Biochemist: The target is a DUF971 domain-containing protein from Actinomycetes, with this sequence: MSSKPKAVLEGGPDGLKTRIVPITPPGVELRVAFEDGYERFKVTPRWADTPEGSLPVYEWVAHIAR

The starting antibody Fv, numbered sequentially along each chain, is: VH: EVKLLESGPGLVAPSESLSITCTISGFSLTDHSVSWIRQPPGKGLEWLGVIFFDGDTYFNSLFKSRLSITRDNSKSQVFLEMDSLQTDDTAMYYCAKDEEDIGLAYWGQGTSVTVSS VL: EIVMTQSPKFMSTSIGDRVNITCKATQNVIPLVTWYQQKPGQSPQALIFLASNRNTGVPARFTGSGSGTDFTLTINNVKSEDLADYFCLQHFLSPLTFGSGTKLEIK

Predicted complex (target, then binder):
Amino acid sequence: MSSKPKAVLEGGPDGLKTRIVPITPPGVELRVAFEDGYERFKVTPRWADTPEGSLPVYEWVAHIAR
Amino acid sequence: EVKLLESGPGLVAPSESLSITCTISGFSLTDHSVSWIRQPPGKGLEWLGVIFFDGDTYFNSLFKSRLSITRDNSKSQVFLEMDSLQTDDTAMYYCAKDEEDIGLAYWGQGTSVTVSS
Amino acid sequence: EIVMTQSPKFMSTSIGDRVNITCKATQNVIPLVTWYQQKPGQSPQALIFLASNRNTGVPARFTGSGSGTDFTLTINNVKSEDLADYFCLQHFLSPLTFGSGTKLEIK
């Protein structure tokens, strides 16, 4: 069973503590649930070394209220 | 359970516009993304674009200037509009539900569009 | 745009054979690759996701492997019902791109 691919999140609210998250399709953008809405992160060409390996970096774009 | 059904015009004259409706059931458009894909006869699949659960859209740059994707959440419908059709736009057009891990997991049966005078 | 180079384009095989179909990506797509089967007159059906995981109901004779740029679908013990077109999809980066397809014919 293959493990789910993961991403590193950069930027966004300080309160968002979990910064390594699964990539959900389509992988161009991630919408991460936080408090009363979602935080949008967009894929970048950068990769970061982590204890879980080299992961693609996603950069914060905006908050979406729900 | 999860179902998608495309409905389109069948035949379109060159330079005219295409409108296709994807009617969904078994899931909510406010929870899941829907993509549009086409398959020209005897050829491979081409991804056209996606509408996310929040209504934001992304388009394949090859088609971006000609495409619009919108939805009506209360009717469980997603709409594809394409302008300035030519004969090479002849294809089977599909909508598909995005699924975690799998990607395009559930596909409609497709609707055939022929561009001819 | 990430190009998925799929080979072979055509494969004529016999019942019981092993078939390998490959997709090569122009850049790292991690294992965000799904393999599809499209039987004549039908829409595509997902076989293998995350490069190696079988979708529900898919026979064990279908297996997938690879990560990064090189991906393989293997069909062991080919059966008559495996007559179809097969496609890979990368769904890591926009635009989502498919391999050009492999038509599998049974002798």
């Amino acid at each position: 069973m293959s493990s789910k691919p993961k991403a590193v999140l950069e930027g966004g609210p300080d309160g968002l503590k979990t910064r390594i998250v699964p990539i959900t399709p389509p992988g161009v953008e991630l919408r991460v649930a936080f408090e009363d809405g979602y935080e949008r992160f967009k894929v970048t060409p950068r990769w970061a070394d982590t204890p879980e390996g080299s992961l693609p970096v996603y950069e914060w774009v905006a908050h979406i209220a729900r | 359970e999860v179902k998608l059904l495309e409905s389109g015009p069948g035949l379109v004259a060159p330079s005219e516009s295409l409108s296709i409706t994807c009617t969904i059931s078994g899931f909510s458009l406010t929870d899941h993304s829907v993509s549009w894909i086409r398959q020209p006869p005897g050829k491979g699949l081409e991804w056209l674009g996606v509408i996310f659960f929040d209504g934001d859209t992304y388009f394949n740059s090859l088609f971006k200037s000609r495409l619009s994707i919108t939805r009506d959440n209360s009717k469980s419908q997603v709409f594809l509009e394409m302008d300035s059709l030519q004969t090479d736009d002849t294809a089977m057009y599909y909508c598909a539900k995005d699924e975690e891990d799998i990607g395009l997991a559930y596909w409609g049966q497709g609707t055939s569009v022929t561009v001819s005078s | 745009e990430i190009v998925m180079t799929q080979s072979p384009k055509f494969m004529s095989t016999s019942i019981g054979d092993r078939v390998n179909i490959t997709c090569k990506a122009t850049q790292n797509v991690i294992p965000l690759v799904t393999w599809y089967q499209q039987k004549p007159g039908q829409s595509p059906q997902a076989l293998i996701f995350l490069a190696s995981n079988r979708n529900t109901g898919v026979p064990a004779r279908f297996t997938g492997s690879g990560s990064g740029t090189d991906f393989t679908l293997t069909i062991n013990n080919v059966k008559s019902e495996d007559l179809a077109d097969y496609f890979c999809l990368q769904h890591f980066l926009s635009p989502l791109t498919f391999g050009s397809g492999t038509k599998l014919e049974i002798k």

Structural biologist: Every structure and binding effect here comes from computation rather than measurement.

Biochemist: Does the variant with VL Val29Ile and His91Gly enhance binding?

Structural biologist: No, predicted binding is essentially unaltered. VL 29, in CDR-L1, makes no lasting target contact either way. In CDR-L3, glycine gives up histidine's packing against target Pro25 but keeps the backbone hydrogen bond to Gly27. VL Leu32 shifts from target Pro5 and Ile23 to Pro25, perhaps compensating.

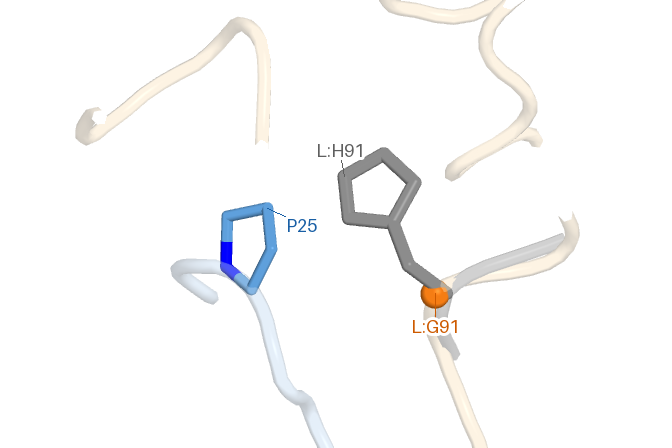
VL His91Gly beside Pro25, with the old side chain gray, the new one orange and target residues blue. In every panel, a dashed line is a polar contact in that particular model; some don't hold up in repeat predictions, and the text doesn't count them.

Biochemist: Rate VH Tyr58Arg with VL Asn53Tyr as a modification.

Structural biologist: Harmful, most likely. In CDR-H2, the tyrosine lies against target Glu29 and hydrogen-bonds to it, whereas arginine only grazes Lys42, a like charge. In CDR-L2, tyrosine loses asparagine's hydrogen bond to the target's Ser2 backbone. Either mutation could be responsible.

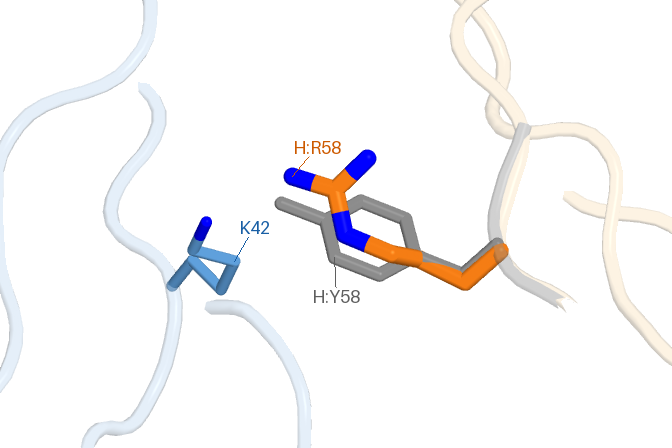
VH Tyr58Arg near target Lys42, with the old binder laid onto the new pose.

Biochemist: Tell me whether VL Ser52Arg with Asn53Trp gains or loses affinity.

Structural biologist: It loses predicted affinity. Both small CDR-L2 residues hydrogen-bond to target Ser2 in the parent. The variant cannot be placed reliably, so crowding at the target's N-terminus is only a guess.

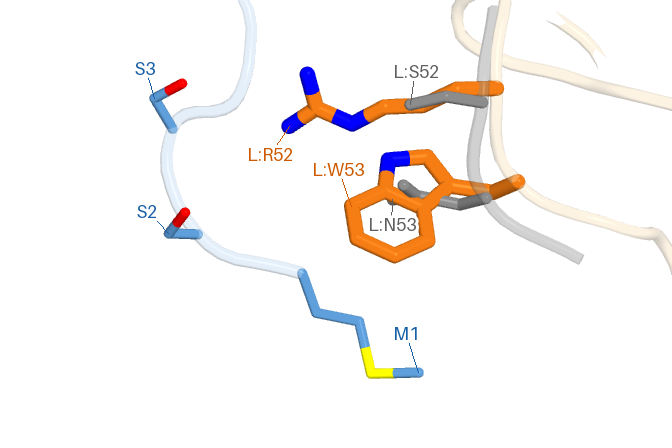
VL Ser52Arg and Asn53Trp with target Met1, Ser2 and Ser3.

Biochemist: Does VL Ser94Gly enhance binding?

Structural biologist: No, modelled binding stays about level. This CDR-L3 serine rests on target Val28, which glycine only brushes. VH Tyr58 loses target Glu29, and VL Phe92 its backbone hydrogen bond to Val28, but new packing against target Pro26 and Ile23 may offset that.

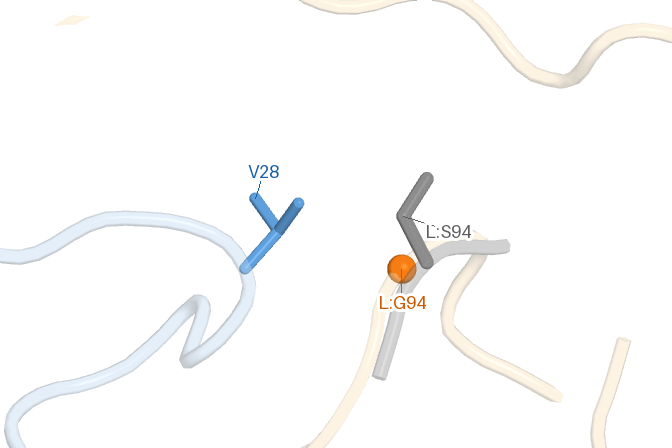
VL Ser94Gly beside target Val28.

Biochemist: How would you rate VH Phe53Tyr with Glu100Val?

Structural biologist: Very harmful, most likely. In the parent, VH Phe53 lies against target Arg31 and Tyr38, while Glu100 in CDR-H3 forms a salt bridge with target Lys4. Valine cannot pair with that charge, but with no dependable model of the complex, the added hydroxyl is also suspect.

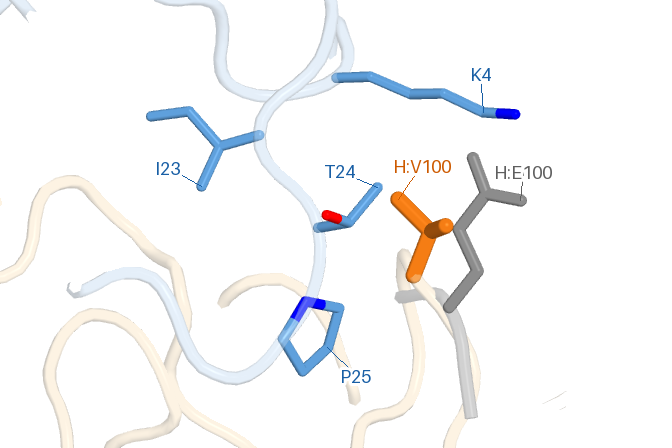
VH Glu100Val with target Lys4, Ile23, Thr24 and Pro25.

Biochemist: Does VH Tyr58Leu gain or lose affinity?

Structural biologist: Neither; predicted affinity is about unchanged. Leucine abandons target Glu29 and just reaches Val28. That suggests the tyrosine's ring and hydrogen bond are both dispensable.

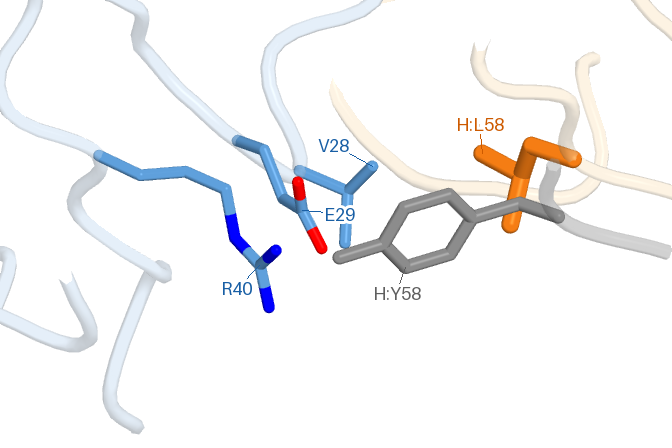
VH Tyr58Leu with target Val28, Glu29 and Arg40.

Biochemist: Do VH Phe52Gln and Asp101Gly enhance binding?

Structural biologist: No, they reduce predicted binding. They remove a CDR-H2 ring lying against target Pro26 and Arg31, and a CDR-H3 salt bridge to target Lys4. Either loss could matter, and the variant's pose is too uncertain to say more.

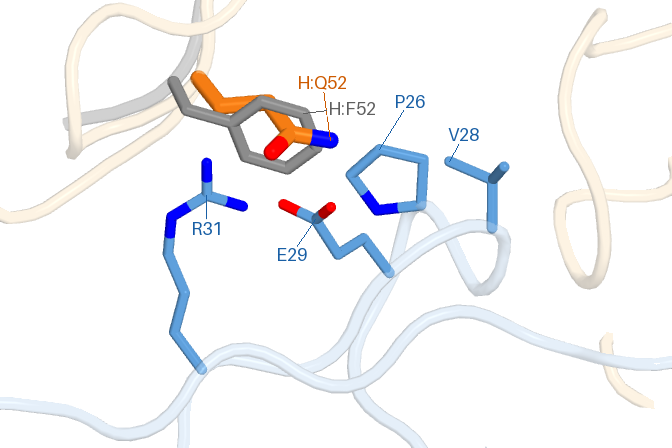
VH Phe52Gln with target Pro26, Val28, Glu29 and Arg31, the variant laid onto the parent's pose.

Biochemist: Rate VH Phe52Trp together with VL Leu32Ile.

Structural biologist: Neutral, most likely. Tryptophan stays against target Arg31 and trades Pro26 for Glu29. Isoleucine keeps leucine's contacts with target Pro5 and Ile23 and adds Pro25. Each preserves its side-chain class, which may explain the tolerance.

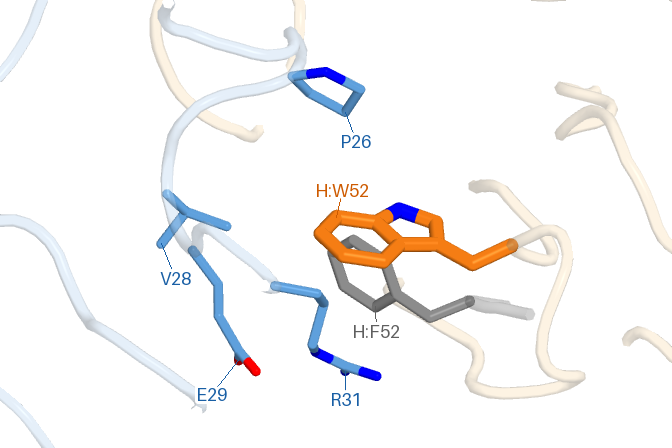
VH Phe52Trp with target Pro26, Val28, Glu29 and Arg31.

Biochemist: Tell me whether VL Asn28Tyr with Ser94Met gains or loses affinity.

Structural biologist: It loses a great deal of predicted affinity. The parent's asparagine, in CDR-L1, meets target Trp47, and its serine meets Val28. The larger replacements may not fit, but no trustworthy pose emerges to show that.

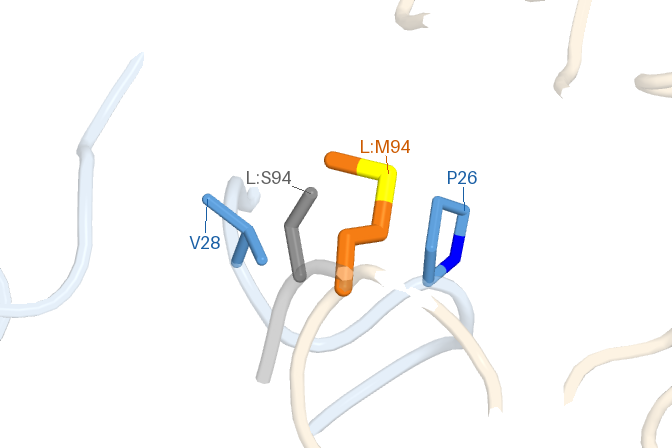
VL Ser94Met with target Pro26 and Val28.

Biochemist: Does VH Asp54Gln with VL Pro31Met enhance binding?

Structural biologist: No, computed binding is much the same. In CDR-H2, glutamine loses aspartate's salt bridge to target Arg31 and its contact with Ile64, but still lies against the arginine. In CDR-L1, methionine takes over proline's contact with target Pro5. That salt bridge seems replaceable, at least in this pairing.

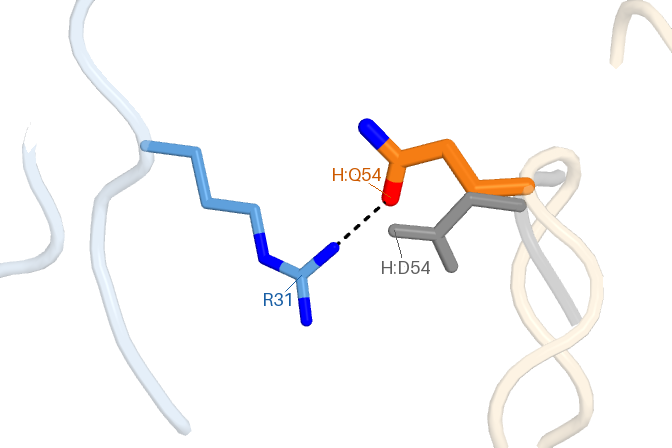
VH Asp54Gln beside target Arg31, with the old binder laid onto the new pose.

Biochemist: What is your rating of VH Tyr58Phe with VL Leu32Tyr?

Structural biologist: Harmful, most likely, and the binding mode is unresolved. Phenylalanine cannot hydrogen-bond to target Glu29, but neither can the leucine tolerated there. I therefore suspect VL Tyr32, bulkier and more polar than the leucine nestled against target Pro5 and Ile23, though it isn't tested alone.

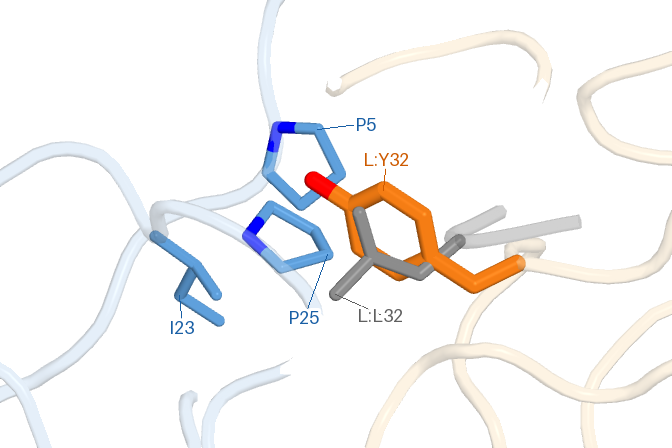
VL Leu32Tyr with target Pro5, Ile23 and Pro25.

Biochemist: Does VH Asp56Thr with VL Pro31Ala gain or lose affinity?

Structural biologist: It gains substantially in predicted affinity and becomes the parent. The CDR-H2 aspartate forms salt bridges with target Arg31 and Arg40, but sits close to the negative Glu29. Threonine hydrogen-bonds to Arg31 without that repulsion, which may outweigh the lost bridges. Alanine only skims target Pro5, while neighbouring VL Ile30 gains target Pro56 and VH Val50 gains Pro26. The credit can't be divided between the mutations.

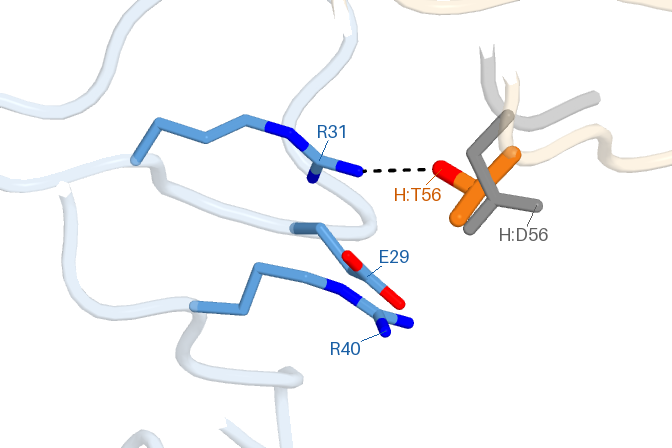
VH Asp56Thr with target Glu29, Arg31 and Arg40.

Biochemist: On that parent, does VH Ser33Asn with VL Ser94Gly enhance binding?

Structural biologist: Yes, it enhances predicted binding, and both mutations carry forward. In CDR-H1, serine has no stable target contact, while asparagine just reaches target Pro25 and Pro26. Glycine again loosens the contact with Val28. Its neutrality on the earlier parent hints at the asparagine, but such light contacts don't really explain the gain.

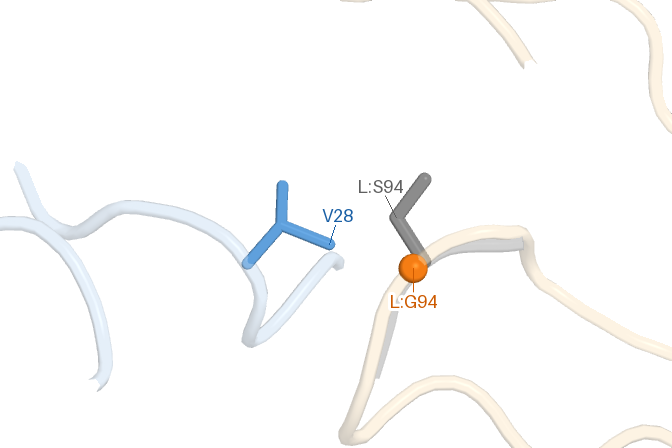
VL Ser94Gly next to target Val28.

Biochemist: Rate VH Gly103Ala as a modification.

Structural biologist: Beneficial, most likely, and this is the new parent. The CDR-H3 glycine hardly reaches target Pro25, whereas alanine's methyl sits against its ring. VH Asp98 now meets that proline too, and VH Asn33 hydrogen-bonds to its backbone. The snugger fit apparently outweighs VL His91 leaving Pro25 and VL Asn53 releasing the target's N-terminus.

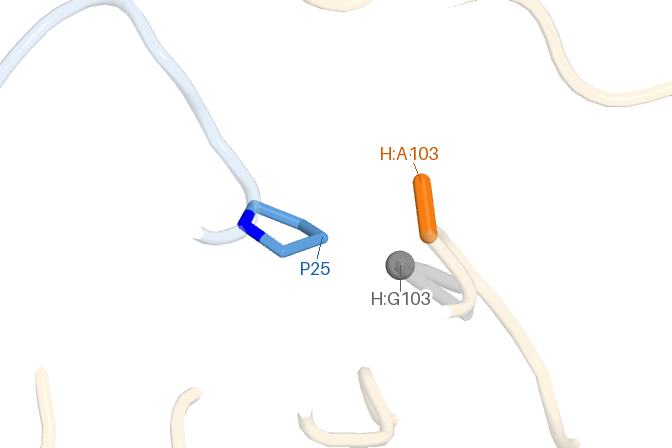
VH Gly103Ala beside target Pro25.

Biochemist: Tell me whether VH Glu100Pro with VL Leu32Trp gains or loses affinity.

Structural biologist: It loses heavily, by prediction. Proline gives up the salt bridge to target Lys4, leaving only glancing contacts. Tryptophan still meets target Pro5 and Ile23, but VL Phe92 loses its backbone hydrogen bond to Val28 and its contact with the target's Tyr58. Lost charge, added bulk or both could be to blame.

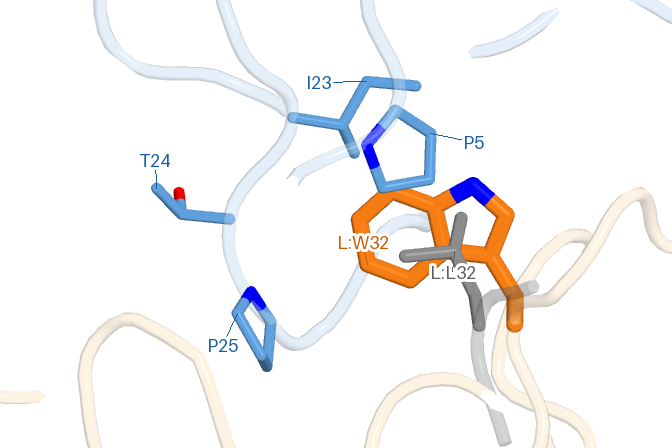
VL Leu32Trp with target Pro5, Ile23, Thr24 and Pro25.

Biochemist: Do VL His91Asn and Leu93Phe enhance binding?

Structural biologist: No, predicted binding is about unaltered, so the parent stays. Asparagine keeps the backbone pairing with target Gly27, adds a further hydrogen bond there, and meets Pro25 and Pro26. Phenylalanine retains target Val43 and adds Pro45. The contacts don't explain why this brings no gain.

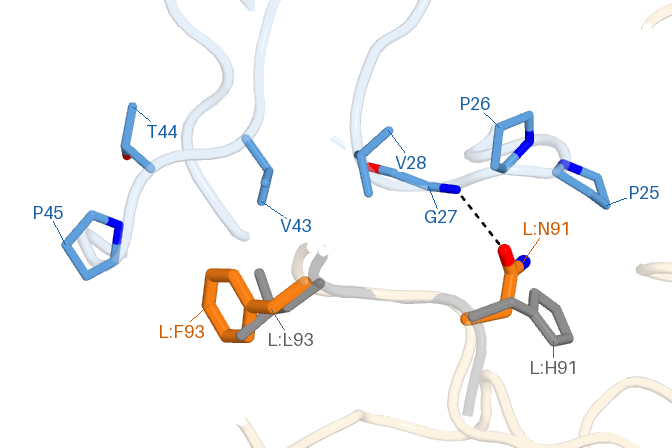
VL His91Asn and Leu93Phe with target Pro25 to Val28 and Val43 to Pro45.

Biochemist: Which design comes out best overall?

Structural biologist: The one carrying VH Ser33Asn, Asp56Thr and Gly103Ala with VL Pro31Ala and Ser94Gly. It is predicted to bind far better than the start, through a confidently modelled interface. Its sequence is: VH: EVKLLESGPGLVAPSESLSITCTISGFSLTDHNVSWIRQPPGKGLEWLGVIFFDGTTYFNSLFKSRLSITRDNSKSQVFLEMDSLQTDDTAMYYCAKDEEDIALAYWGQGTSVTVSS VL: EIVMTQSPKFMSTSIGDRVNITCKATQNVIALVTWYQQKPGQSPQALIFLASNRNTGVPARFTGSGSGTDFTLTINNVKSEDLADYFCLQHFLGPLTFGSGTKLEIK

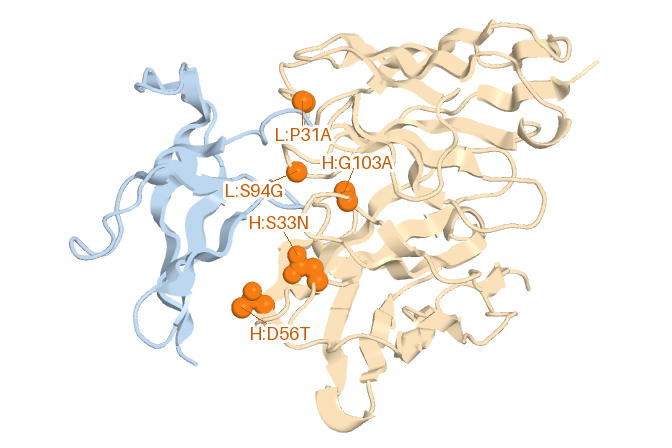
The final complex, with the target pale blue, the binder pale orange and the side chains that differ from the start as orange spheres.

Biochemist: So what does this target want from a binder?

Structural biologist: The predictions favor a close fit around the target's Pro25 to Val28 loop. Alanine at VH 103 meets Pro25, the clearest single gain, with VH Asn33 bonding to the proline's backbone. VL 91 and 92 pair with Gly27 and Val28 through their main chains, which may be why VL 91 accepts different side chains.

Around target Arg31, they favor aromatics at VH 52 and 53, with VH Asp54 or possibly glutamine, and neutral threonine at VH 56, where Glu29 is close. At target Lys4, they favor keeping the acidic VH Glu100 and Asp101. Hydrophobic VL Ile30, Leu32 and Phe92 cover the target's Pro5, Ile23, Val43, Trp47 and Pro56.

They argue against removing those CDR-H3 acids or the ring at VH 52, against arginine at VH 58, against aromatics at VL 28, 32 and 53, and against long side chains at VL 52 and 94. Each of those warnings comes from paired mutations, so individual blame remains uncertain.